The target was a DUF3757 domain-containing protein from Xanthomonas.

Target sequence: MHSVRIAKSKSVEGDTYTTSPTSNGNPWIGVNPPEANDVEPRDLNFTSVSIVNDQHLIACDYAGPGLSGLRMSLKLKKTAQPVGASWVQDPNLSNVLTCTDKDRKRCAFKL

Starting minibinder sequence: MKKKRIAVFVTVYAKKNGKKHQFKIFVTADEDATPSELYKKVLAVAKEKAEKKGLKVELFLSTIVGPSEEEEEQ

In silico complex, binder last:
């Protein structure tokens, strides 16, 4: 989360993380409920990306120390296209594509 | 009268014998569920499914994907 500005909004009902709107007009949004471990986005590392085809959704997952995590999700007008050979169809969910890699570049996608 | 539902896309990160595992599920919840209510429901479903696989849940990350046509959870 090192190059993208993320605004954090804290409340008694949890934390919301929002980026500036992307070129398609929608921001990346993440929500952690109050039960979730506290998160500093810059301390997290990329873990995986999921594309939910029929929902026009991308979810980017990040994890860090203390079992902390944050998912940043983006709604699109059309389905994102996975790039590269590391993307696989979820074995149980036919509408879900997944890329799990420590190197984010192997999990690229086109909006 | 039909009760409004939402679908939640969840990735569950779990462990077995020191090895990391993950799996994905969809969970249906009430449209008006609070963040805490949603957290508790997703946790219960994630633990149930992890238990059937012999996995211990470590973390889950969720996205509300919109209205659901399903009236009941799987």
């Amino acid at each position: 989360m090192h190059s993208v500005r993320i605004a954090k909004s804290k409340s008694v009902e949890g934390d919301t993380y929002t980026t500036s709107p992307t070129s398609n007009g929608n921001p990346w949004i993440g929500v952690n409920p109050p039960e979730a471990n506290d998160v500093e986005p810059r301390d997290l590392n990329f873990t995986s990306v999921s594309i939910v085809n029929d929902q026009h959704l991308i979810a980017c997952d990040y994890a860090g120390p203390g079992l902390s995590g944050l998912r940043m999700s983006l709604k699109l007008k059309k389905t994102a296209q996975p790039v590269g050979a590391s993307w696989v169809q979820d074995p149980n969910l036919s509408n879900v594509l997944t890329c799990t890699d420590k190197d984010r570049k192997r999990c690229a996608f086109k909006l | 009268m039909k009760k409004k539902r939402i679908a939640v896309f969840v990735t569950v990160y779990a462990k077995k014998n020191g090895k990391k595992h993950q799996f994905k599920i969809f969970v249906t919840a009430d449209e008006d569920a609070t963040p805490s209510e949603l957290y508790k429901k997703v946790l219960a479903v994630a633990k149930e499914k992890a238990e059937k696989k012999g996995l211990k849940v470590e973390l889950f990350l969720s996205t509300i994907v919109g209205p659901s046509e399903e009236e009941e959870e799987q």

All structures and effects described here came from computation, not from experiment.

The first mutant combined K24V and Y39E, and the modelled interface deteriorated. On the binder's second strand, Lys24 had rested against target Thr98, whereas valine reached Leu93. In the helix, Tyr39 had covered target Pro33 and Glu35, but glutamate kept only Pro33, possibly repelled by Glu35. The binder also shifted, and neither edit could be blamed alone.

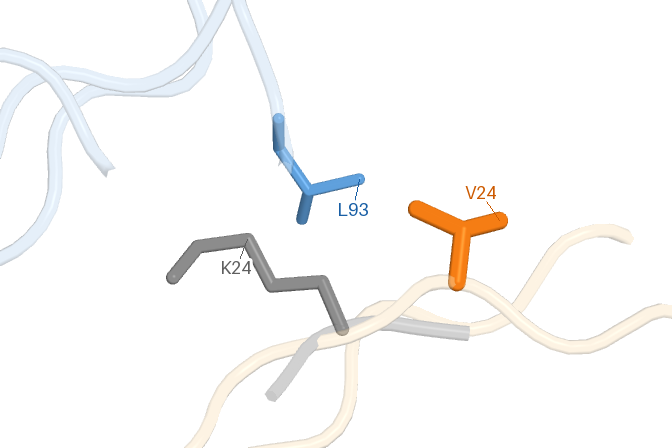
K24V near target Leu93, with the old binder overlaid on the new pose (old side chain gray, new orange, target residues blue). Here and below, any dashes link polar atoms that lie close in one sampled model; a bond that most other predictions lack is treated as absent in the text.

With F9E and L61N, the modelled interface deteriorated sharply. Phe9, on the binder's first strand, had lain against target Ser50, Val52, Arg71 and Val96. Leu61, on the third, had covered target Asp61 and Gly69 through Arg71. The mutant could not be placed reliably, suggesting that this surface needed hydrophobic cover.

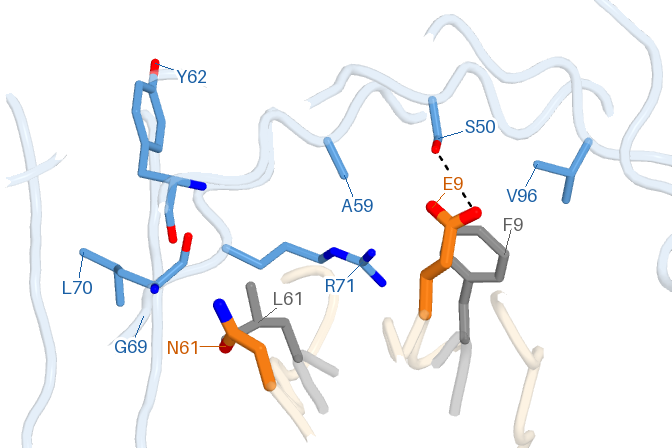
L61N and F9E among target residues including Ser50, Leu70, Arg71 and Val96.

Pairing L61H with T63D also caused a large deterioration. Binder Thr63 had touched target Leu57 and hydrogen-bonded to Arg71 and Ser73. No dependable binding mode emerged, perhaps because a polar ring and a charge suited this partly nonpolar stretch poorly.

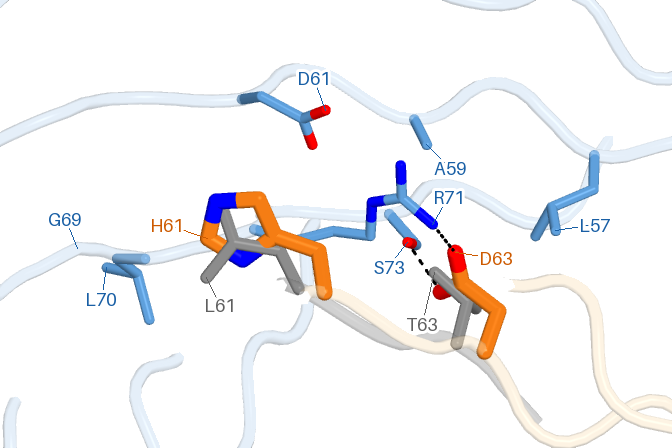
L61H and T63D with target residues including Leu57, Asp61, Arg71 and Ser73.

T11S, on the first strand, made the modelled interface worse. Serine kept threonine's hydrogen bond to target Arg71, but the binder moved, and its Tyr13 and Gln22 lost bonds to target Ser48 and Thr100. Threonine's branched side chain may have steadied the strand.

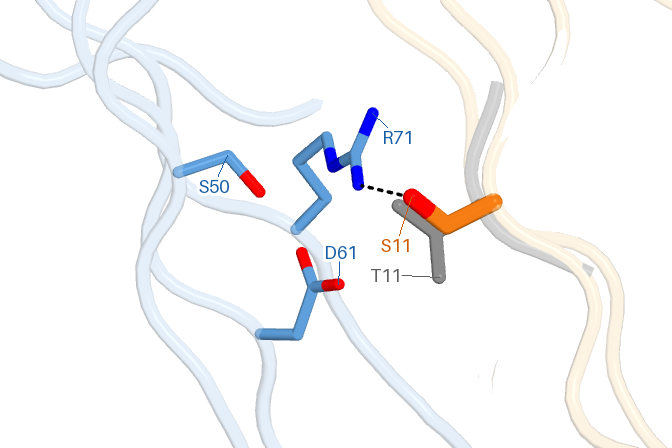
T11S beside target Ser50, Asp61 and Arg71.

The next mutant carried E58L and L59R on the third strand, and the modelled interface improved. Leu58 met target Leu67 as glutamate had, but offered a nonpolar partner. Where Leu59 had lain on target Ser68 and Gly69, arginine leaned on Ala63 and hydrogen-bonded to the backbone of Leu67 and Ser68. Binder Lys20 also gained bonds to target Ser48 and Thr98. Either edit may have helped, and both entered the working design.

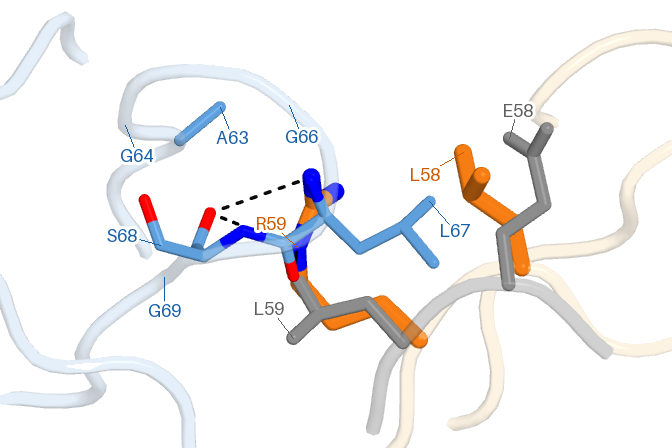
L59R and E58L near target Ala63, Gly66, Leu67 and Ser68.

F9L with K49E gave a poorer modelled interface than the working design. Leucine retained the backbone hydrogen bond to target Arg71 but lost the ring's packing, and the binder shifted, pulling its Tyr13 off target Ser48 and Asp61. Helix position 49 made no lasting contact in either form, so the missing ring was the likelier cause.

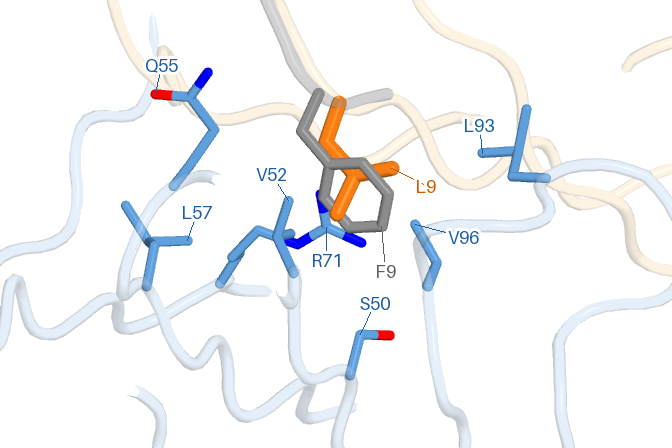
F9L with target residues including Ser50, Val52, Arg71 and Val96.

S62W, on the third strand, improved the modelled interface. Serine had only grazed target Arg71, whereas tryptophan stacked against Pro33 and hydrogen-bonded to the backbone of Val31. Its large ring and NH group apparently suited both needs. Binder Tyr39 and Lys40 gained packing on target Glu35, although binder Thr63 lost its bond to Arg71. The working design took on Trp62.

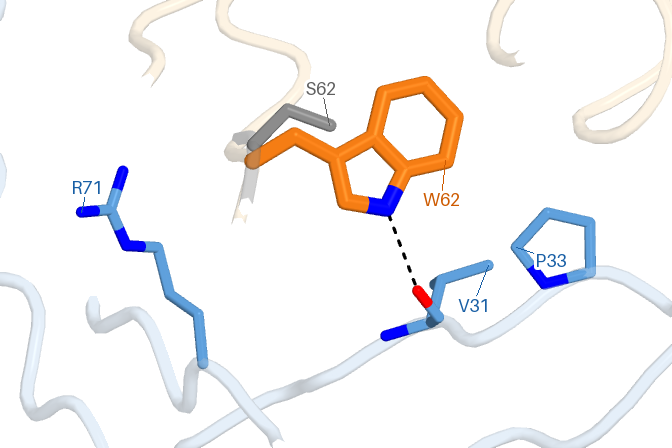
S62W beside target Val31, Pro33 and Arg71.

The modelled interface deteriorated when Y13T and T63S were combined. On the first strand, threonine seemed too short to replace tyrosine's hydrogen bonds to target Ser48 and Asp61. Ser63 still bonded to target Ser73 but, lacking a methyl group, no longer packed on Leu57. Either loss could have contributed.

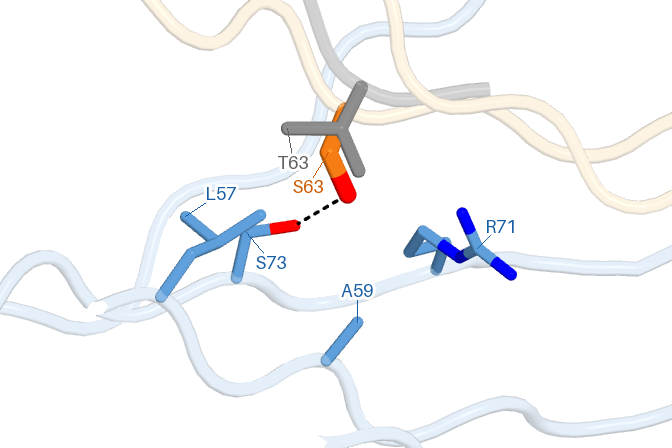
T63S with target Leu57, Ala59, Arg71 and Ser73.

K24R and F26M, both on the second strand, brought a large deterioration. Lys24 had formed a salt bridge with target Asp54, while arginine paired with Asp90 instead. Met26 only brushed target Leu93, where phenylalanine had by now held no stable contact. The binder moved, and its Lys20 lost bonds to target Ser48 and Thr98, which may have outweighed the new contacts.

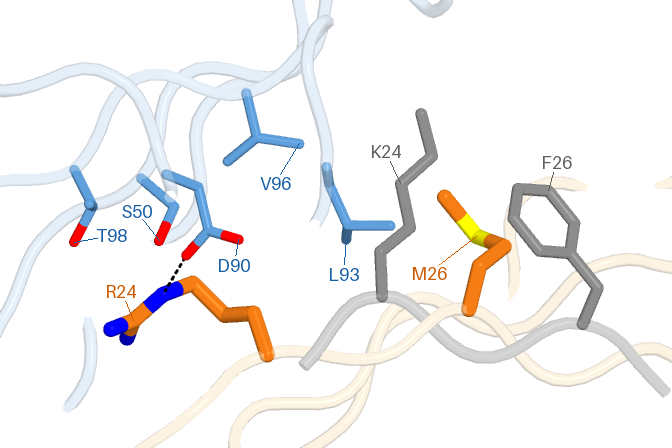
K24R and F26M near target Asp90, Leu93 and Thr98, with the old binder overlaid on the new pose.

Under V57N, in a binder loop, the modelled interface became much worse. Valine had made no consistent target contact, and asparagine scarcely reached Leu67. Yet the binder shifted, and its Tyr13 and Lys20 both let go of target Ser48. The effect was probably indirect, with valine supporting the binder's own fold.

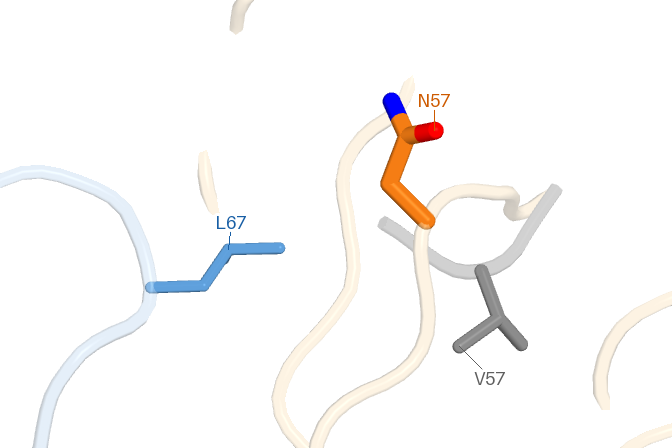
V57N near target Leu67, with the old binder overlaid on the new pose.

Combining F9L and V57N led to a deterioration. Leu9 again kept only the backbone bond to target Arg71, giving up packing that included Val52, Leu93 and Val96, and Asn57 just skimmed Leu67. The contacts did not explain why this mutant suffered less than V57N alone.

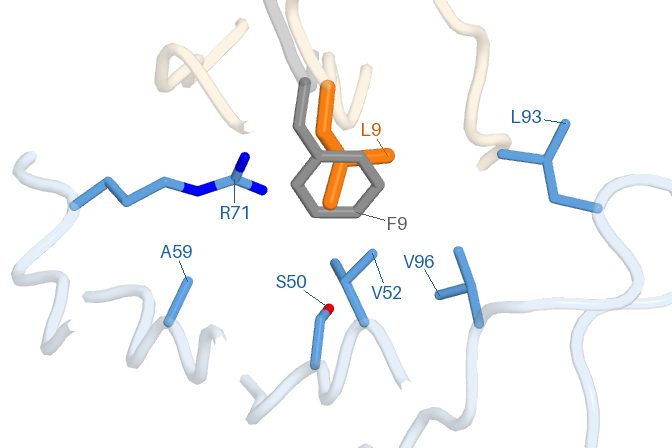
F9L with target residues including Val52, Arg71, Leu93 and Val96.

For K24R with T63S, the modelled interface deteriorated. Arg24 traded target Asp54 for Asp90. Ser63 hydrogen-bonded to target Arg71 as well as Ser73 but lost the packing on Leu57, and binder Lys20 lost its bonds to target Ser48 and Thr98. The extra polar contact apparently did not compensate.

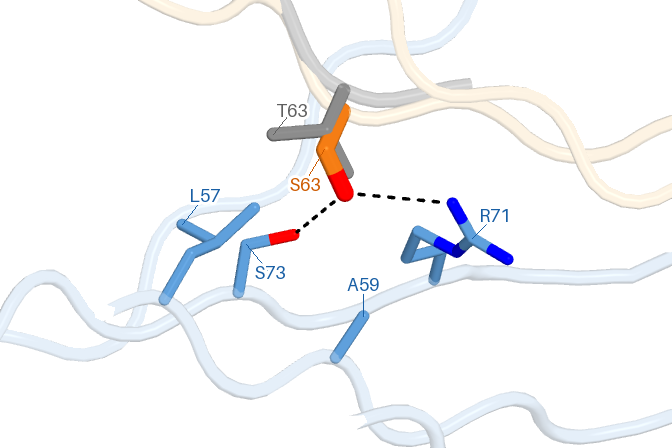
T63S beside target Leu57, Ala59, Arg71 and Ser73.

K24R together with V57N left the modelled interface far poorer. Arginine again switched from target Asp54 to Asp90, position 57 stayed clear of the target, and the binder shifted. As V57N alone had done similar damage, it was the likelier cause.

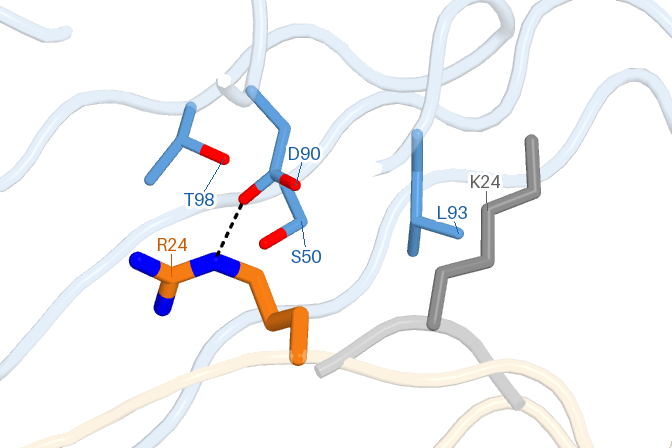
K24R near target Ser50, Asp90, Leu93 and Thr98, with the old binder overlaid on the new pose.

A mutant with L38F and T63S deteriorated steeply. Ser63 once more exchanged packing on target Leu57 for a bond to Arg71, and binder Tyr13 and Lys20 lost their bonds to target Ser48. Helix position 38 had no sustained target contact before or after, so the bulkier ring may have disturbed the binder's core.

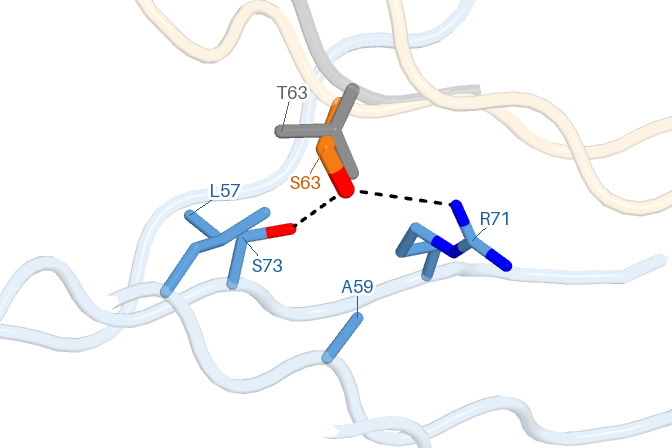
T63S among target Leu57, Ala59, Arg71 and Ser73.

Q22L, on the second strand, worsened the modelled interface. Glutamine had hydrogen-bonded to target Ser50 and Asp90, whereas leucine merely rested on Thr98. With no other contact changes, the lost polar bonds were the probable reason.

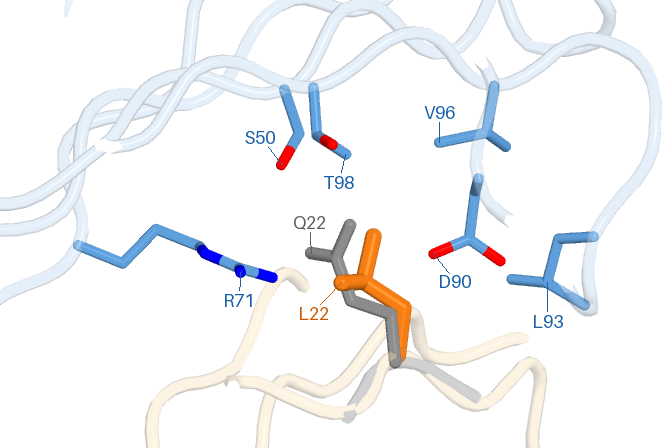
Q22L with target residues including Ser50, Asp90 and Thr98.

K24R alone left the modelled interface essentially unchanged. Arginine kept lysine's salt bridge to target Asp54, packed on Leu93, and hydrogen-bonded to Gln55 and the Ser94 backbone. These additions brought no clear benefit, so Lys24 stayed. The result suggested that the earlier K24R mutants had suffered from their partner edits or from the combinations.

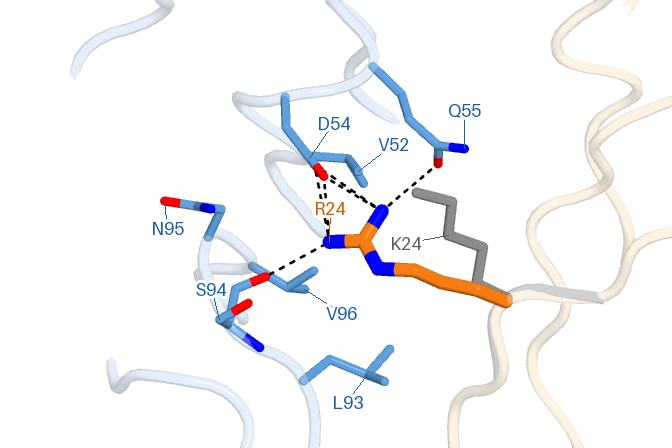
K24R near target Asp54, Gln55, Leu93 and Ser94.

The best design overall carried E58L, L59R and S62W, and its confidently modelled interface was greatly improved over the start.

Final sequence: MKKKRIAVFVTVYAKKNGKKHQFKIFVTADEDATPSELYKKVLAVAKEKAEKKGLKVLRFLWTIVGPSEEEEEQ

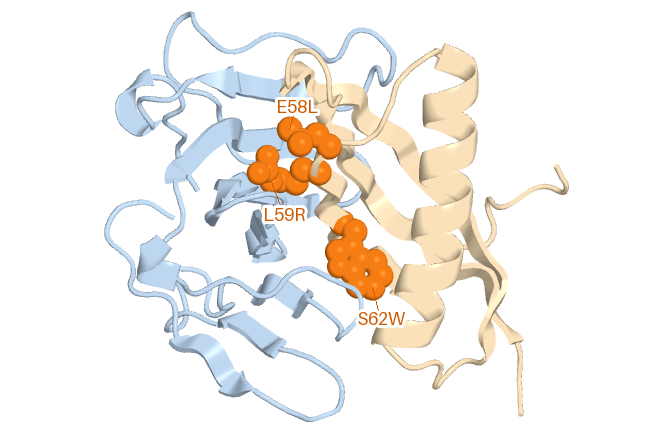
The final complex, with the target pale blue, the binder pale orange and side chains differing from the start as orange spheres.

The predictions favored a hydrophobic centre on the target's sheet, with binder Phe9 over Val52, Arg71, Leu93 and Val96, and binder Leu61 over Gly69 through Arg71. Beside it they favored threonine at binder positions 11 and 63, bonding to target Arg71 and Ser73 respectively. The surrounding polar surface suited long hydrogen-bonding side chains: binder Tyr13 for target Ser48 and Asp61, Lys20 for Ser48 and Thr98, Gln22 for Ser50 and Asp90, and lysine or arginine at 24 for Asp54.

At the edges, the predictions favored binder Trp62 against target Val31 and Pro33, with Tyr39 nearby, and the Leu58 and Arg59 pair along target Gly66 through Ser68. They argued against polar or charged replacements in the centre, smaller side chains at binder positions 9, 11, 13 and 63, and leucine at 22, although several of these were tested only in pairs. Even without touching the target, binder Val57, and perhaps Leu38, appeared best left alone.